User: The target is StAR related lipid transfer domain containing 4, from Otophysi.

Target sequence: MTWCMMLITAVLQMLARVSPAELQQALGSLHALSESQWSIAKKSKDVTVWRRASQEFSGFLYKAEGSVAETPQRVMDHIRPGARRLHWDRMLTSLEILQTLDQGCCVVRYTTAGQLWNIISPREFVDFSCTSEYQRGLLSCGVSVEHDEQRAGLVRGFNHPCGWFCVPAQDSDLSVLTGYIQTELRGMLPQPAVDTAMASGLLHFYSDLRRALNT

Starting binder: NAIERRKAEVPAIMQGILEEYERTMARLKKAGGGEREALKQRLRELNAQVAAYLAEMQRLEALQQ

Folding the sequences together gives this model.
């Protein structure tokens, strides 16, 4: 088997391990959890962040919600993997589409900045990502996949089923943007550092996104 | 100035706490019996120290706004 055939086989094996329908269903189940199943982790004027135990690993699942004054399509065009995302999201230091797939799906490699004065060192992720319709809006969901190639000096993290729902508000020109993040950062990190990084990172995500949408 | 010096010091202190946290976690994975509760207590103390230093960094950031 040639080198190119082995690489294509590895990508196909990653696709065979991911069920987009199951991923979308997992996100739907998270989105259906009642408010009583969440604890508030951080709150600003415009964004609330909640936390609960993850069902996927021994860490936490974070939920964020806030309004954005744009259509779901324009919001999701900024959030989905691509060069635009890298230009506004201060958390990302590199982003590469490894494979474009049908129906709004891709495999993406990205790296993150060090957080909390490098208490959390830079990470890399290799994710399956898929953007699809959800009610009157859009859902961009993702999950990490196995990938052999790793950049030197970076810890490989793992995103358990995660994503962003963006749905128009009924009586307004606003959209409601709701995210679910359950990232296994790896390494032995104190939980207060993880909580601070995740909650602050989600607040910064919204402020950076809003700034990008207004330019 | 004093704020900038402290903002440089605190991350270094937290890195030392992180190193002890990692060593303590490694010992806990191998420990039996009576040592386990003492190690868990130390981890709680280290978590509290990290939380306090993170809060201090947030206050220092706010003073420069």

All structures and outcomes here are computed rather than measured, so real binding may differ.

Does changing the binder's Pro11 to Ile and Gln15 to Arg improve affinity?

Model: Yes, predicted affinity improves, and this variant becomes the running best. In the binder's first helix, Ile11 rests against the target's Trp117, as proline did. Gln15 touched the target's Ile119 and hydrogen-bonded to its Asn118 backbone, whereas Arg15 bonds to the Trp117 backbone. Removing proline may steady the helix, but neither edit can be credited alone.

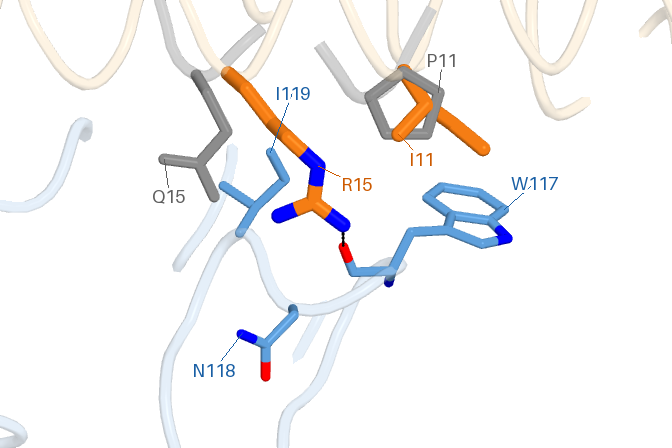
Pro11 to Ile and Gln15 to Arg, with old side chains gray, new ones orange, and the target's Trp117, Asn118 and Ile119 blue. Each close-up shows one of several predicted models, with close polar atoms joined by dashes; only those that persist from model to model count as bonds in the text.

User: Can I order Asn47 to Trp with Glu61 to Trp without worrying about losing binding?

Model: No, binding is predicted to drop sharply. In the binder's second helix, Asn47 lies against the target's Pro192, and Glu61 grazes its Trp117. The variant cannot be placed reliably, so crowding by the large rings is only a guess.

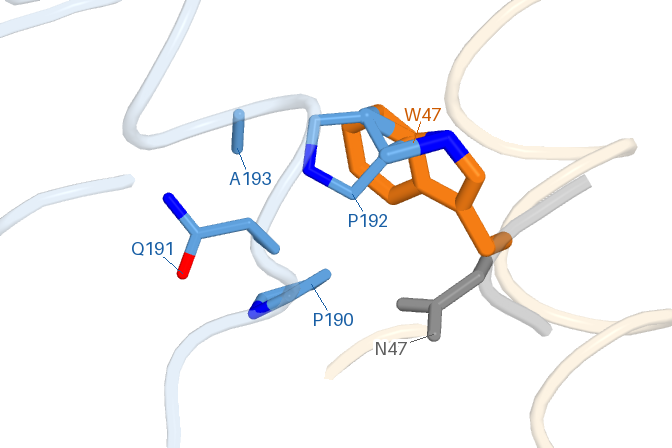
Asn47 to Trp beside the target's Pro190, Gln191, Pro192 and Ala193.

User: Describe how the Ala51 to Leu variant binds compared with the running best.

Model: It is predicted to bind more weakly. This second-helix position touches the target's Pro192 either way. The binder's Met14 even gains contact with the target's Ile119, and binder Leu54 with target Leu116 and Thr196. The contacts don't explain the loss, though leucine may be too bulky beside Pro192.

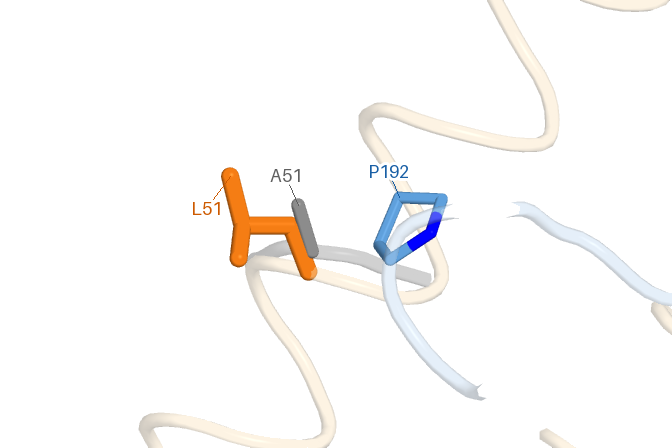
Ala51 to Leu beside the target's Pro192.

User: Is the Met57 to Val variant predicted to be the better binder?

Model: No, it is predicted to be worse. Both side chains meet the target's Trp117 from the second helix. Short, branched valine may fit that ring less well than flexible methionine, and it is generally less suited to helices.

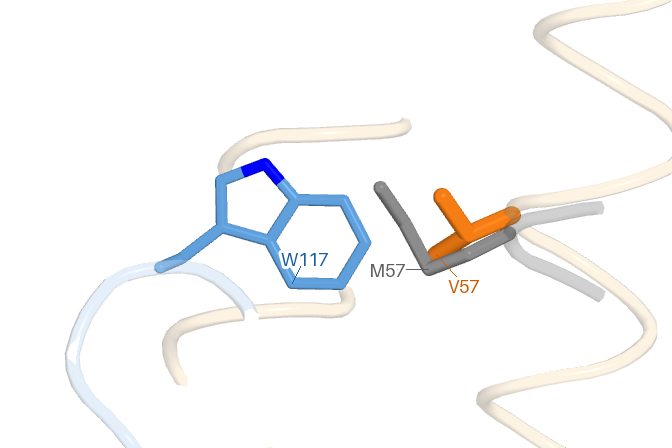
Met57 to Val beside the target's Trp117.

User: Does Tyr21 to Met improve affinity?

Model: No, predicted affinity falls steeply. From the first helix, Tyr21 spans Met188, Leu189 and Pro190 in a target loop, while methionine reaches only Pro190. The broad ring seems to supply coverage that a new hydrogen bond, from the binder's Asn47 to the target's Gln191 backbone, cannot replace.

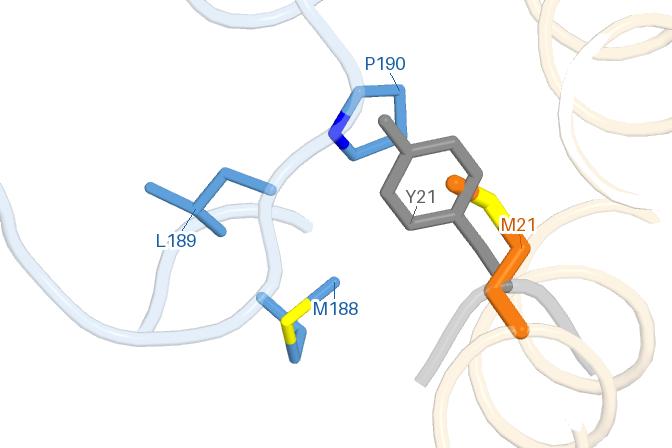
Tyr21 to Met beside the target's Met188, Leu189 and Pro190.

User: Can I order Met14 to Val with Arg15 to Leu and keep binding?

Model: No, expect a large drop. In the first helix, Met14 touched the target's Trp117 and Arg15 hydrogen-bonded to that residue's backbone. Both replacements lean on the target's Ile119 instead. Letting go of Trp117 is a plausible cause, though the edits cannot be judged separately.

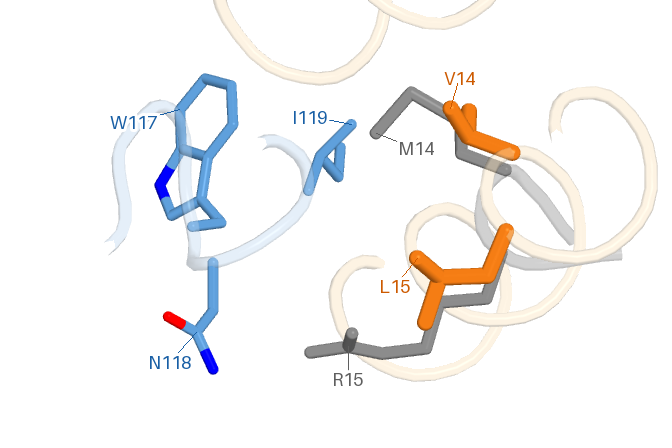
Met14 to Val and Arg15 to Leu beside the target's Trp117, Asn118 and Ile119.

User: How does Asn47 to Tyr with Met57 to Trp compare with the running best?

Model: Its predicted binding is far weaker. The original second-helix residues meet the target's Pro192 and Trp117, respectively. Larger rings may be hard to accommodate there, but the modelled arrangement is too uncertain to show their contacts.

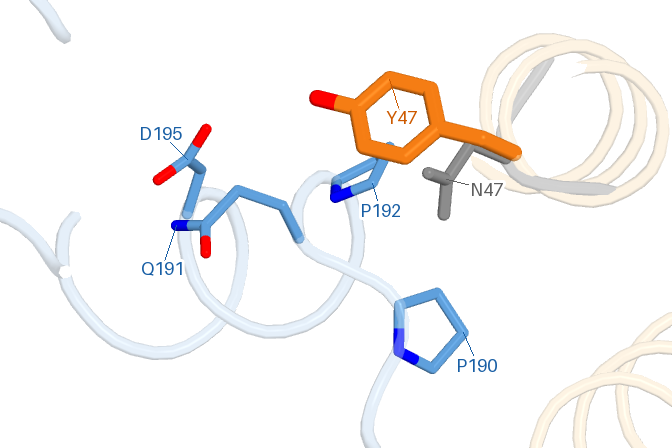
Asn47 to Tyr, overlaid on the earlier design's pose, near the target's Pro190, Gln191, Pro192 and Asp195.

User: Is Glu22 to Leu with Met57 to Tyr predicted to make a better binder?

Model: No, it is predicted to be much worse. In the running best, Glu22 on the first helix lies against the target's Met188, and Met57 against its Trp117. No dependable placement emerges for the variant, leaving the cause unresolved.

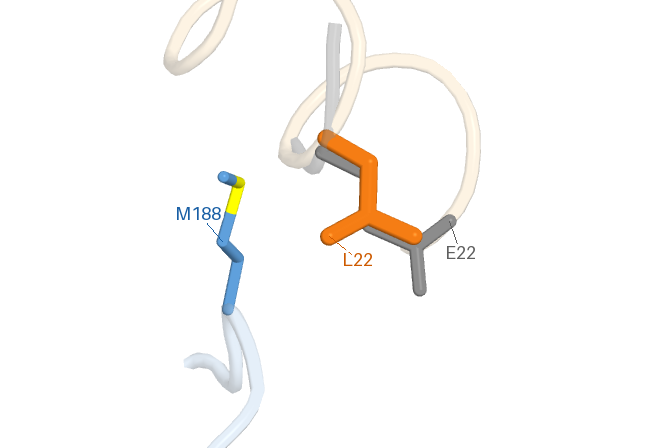
Glu22 to Leu, overlaid on the earlier design's pose, near the target's Met188.

User: Does Leu18 to Arg raise affinity?

Model: No, predicted affinity is about steady, so leucine stays. Leu18, in the first helix, touches the target's Ile119 and Pro190. Arginine keeps only Ile119, which the binder's Arg15 now also touches. Arginine's long carbon chain may partly stand in for leucine.

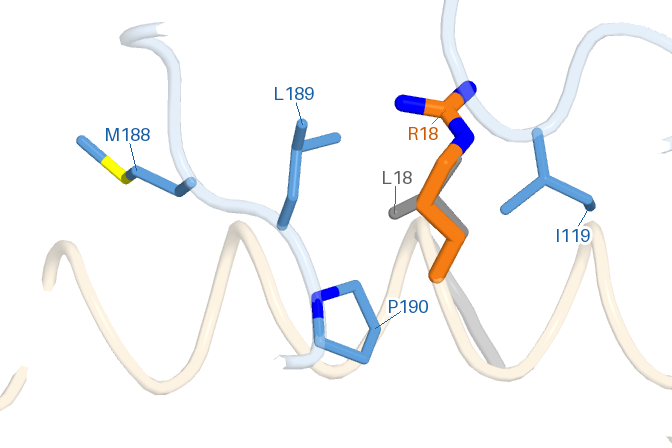
Leu18 to Arg beside the target's Ile119, Met188, Leu189 and Pro190.

User: Can I order Ile11 to Lys with Glu22 to Asp without losing binding?

Model: No, binding is expected to fall sharply. Lys11 still meets the target's Trp117, but the shorter Asp22 only skims its Met188. The binder's Met14 gains contact with the target's Ile119. Less hydrophobic character at position 11, less reach at 22, or both could be responsible.

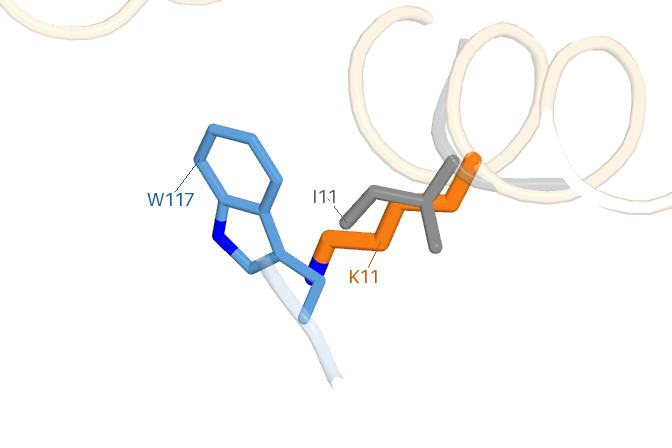
Ile11 to Lys beside the target's Trp117.

User: Describe how the Leu18 to Phe variant binds compared with the running best.

Model: It is predicted to bind more tightly and becomes the running best. Phenylalanine keeps leucine's contacts with the target's Ile119 and Pro190 and adds Leu189 and Ala193, suggesting that the ring better fills the hydrophobic space between the target's loops. The binder's Ile11 and Met14 also reach Ile119, and its Arg15 gains a hydrogen bond to the target's Asn118 backbone.

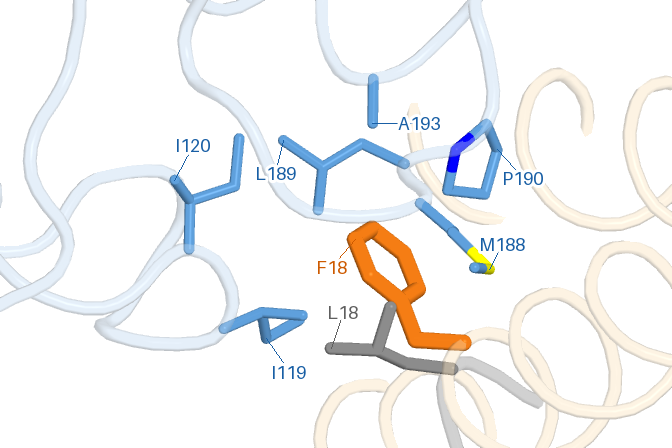
Leu18 to Phe among the target's Ile119, Ile120, Met188, Leu189, Pro190 and Ala193.

User: With Phe18 in place, is the Tyr21 to Met variant predicted to be the better binder?

Model: No, it is predicted to be far worse. Tyr21 still covers the target's Met188, Leu189 and Pro190 in the running best, while the variant has no trustworthy placement. The binder's nearby Phe18 apparently cannot substitute for that ring.

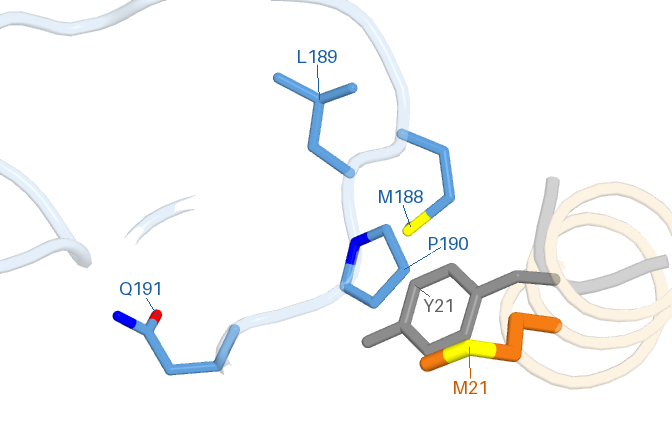
Tyr21 to Met beside the target's Met188, Leu189, Pro190 and Gln191.

User: Does Met14 to Phe with Glu61 to Asp improve affinity?

Model: No, predicted affinity drops greatly. Phe14 keeps methionine's contacts with the target's Trp117 and Ile119, but Asp61 loses glutamate's hydrogen bond to Trp117 and finds no stable partner. The binder's Ile11, Arg15 and Ala51 also lose their respective links to the target's Ile119, Asn118 and Pro192. Extra bulk at 14 or shorter reach at 61 could be unsettling the fit.

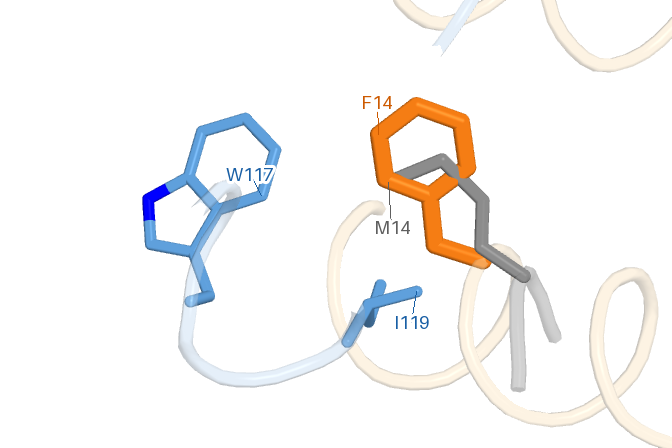
Met14 to Phe beside the target's Trp117 and Ile119.

User: Can I order Met57 to Trp alone without risking binding?

Model: No, a large loss is predicted. Tryptophan still touches the target's Trp117, but the binder's Ile11 and Met14 leave the target's Ile119, and binder Arg15 loses its bond to the target's Asn118 backbone. The bulky ring may shift how this loop meets the first helix.

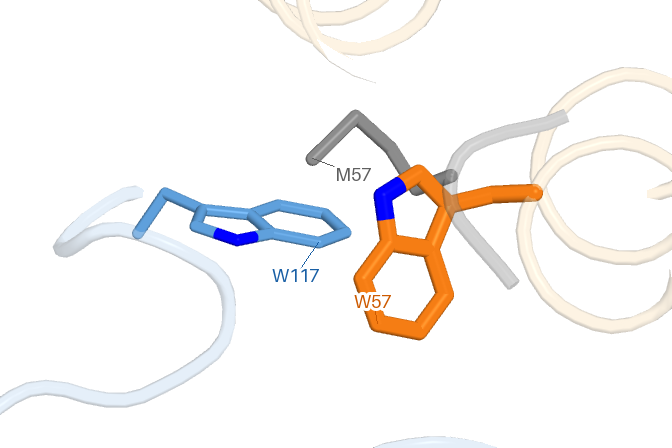
Met57 to Trp beside the target's Trp117.

User: How does the Met57 to Ile variant compare with the running best?

Model: Its modelled binding is weaker. Isoleucine retains contact with the target's Trp117, yet the same first-helix links to the target's Ile119 and Asn118 disappear. Alongside valine and tryptophan, this suggests that the position suits methionine's slender, unbranched shape.

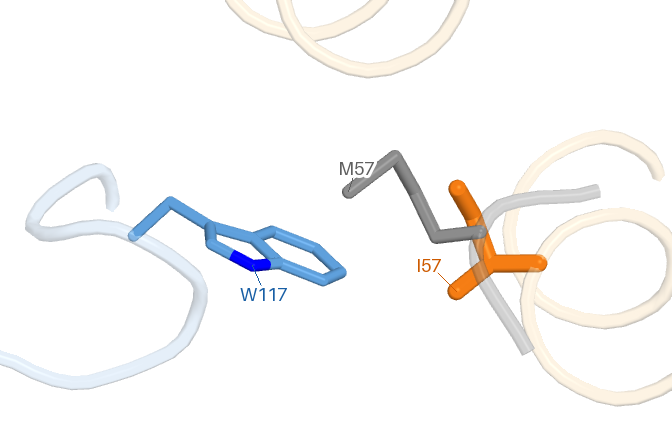
Met57 to Ile beside the target's Trp117.

User: Is Ala51 to Gly with Gln58 to Met predicted to make a better binder?

Model: No, it is predicted to be comparable, and neither edit is kept. Glycine only brushes the target's Pro192, where alanine rested against it. Further along the second helix, position 58 trades a glancing contact with the target's Lys42 for similarly faint ones with its Trp117 and Thr196. Both effects may be small, or they may cancel.

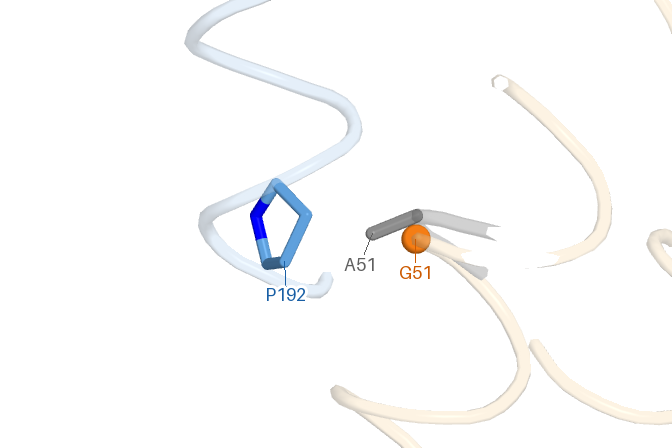
Ala51 to Gly beside the target's Pro192.

User: Does Leu54 to Ile improve affinity?

Model: Yes, predicted affinity improves, making this the running best. From the second helix, leucine touched the target's Pro192 and Thr196. Isoleucine keeps Thr196 and exchanges Pro192 for the target's Leu116 and Trp117. Branching nearer the backbone may suit that hydrophobic loop, even though the binder's Arg15 gives up its hydrogen bond to the Trp117 backbone.

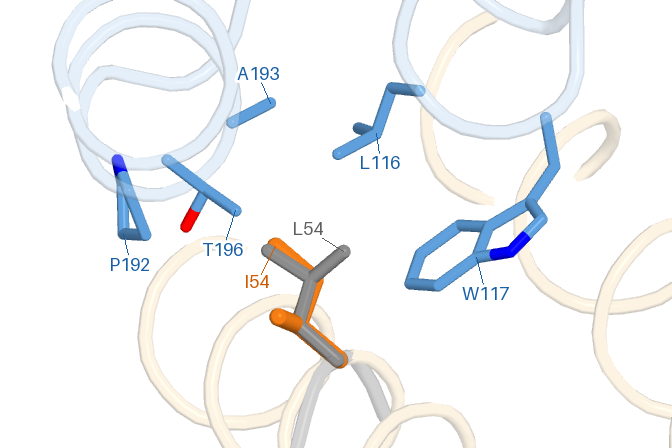
Leu54 to Ile among the target's Leu116, Trp117, Pro192, Ala193 and Thr196.

User: Which design is best overall?

Model: The variant carrying Pro11 to Ile, Gln15 to Arg, Leu18 to Phe and Leu54 to Ile. It is predicted to bind far better than the starting binder, and its interface is modelled with confidence.

Final binder: NAIERRKAEVIAIMRGIFEEYERTMARLKKAGGGEREALKQRLRELNAQVAAYIAEMQRLEALQQ

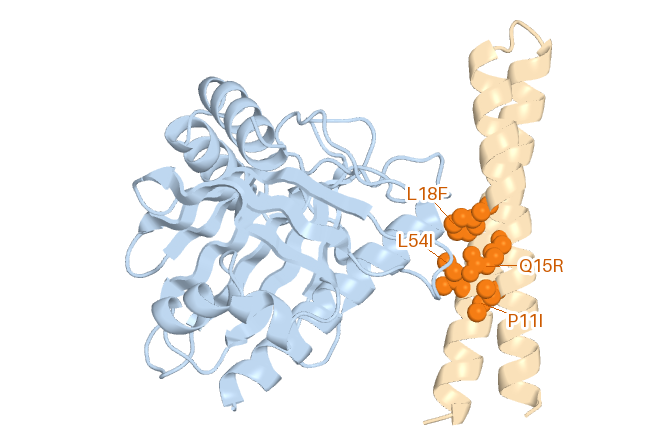
The whole final complex, with the target pale blue, the binder pale orange, and side chains that differ from the start as orange spheres.

User: What does this target want from a binder?

Model: The predictions favor closely fitted hydrophobic side chains over two target patches, one from Leu116 to Ile119 and the other from Met188 into the helix bearing Pro192 and Thr196. On the binder, they favor aromatic rings at 18 and 21, with Phe18 bridging the patches and Tyr21 covering the second.

Around the target's Trp117, they favor branched Ile54 and flexible Met57 on the binder. The binder's Ile11 and Met14 add hydrophobic contact, while its Arg15 and Glu61 supply hydrogen bonds, though evidence for those four comes from paired edits. The binder's Glu22, Met25 and Lys29 lay long side chains against the target's Met188, and its compact Asn47, Val50 and Ala51 sit against the target's Pro190 or Pro192.

The predictions argue against methionine at binder position 21, leucine at 51, and branched or bulky residues at 57. Large rings at 47 and shortening Glu22 or Glu61 also look risky, though those edits appear only in pairs. Across this interface, shape appears to matter more than simply adding hydrophobic bulk.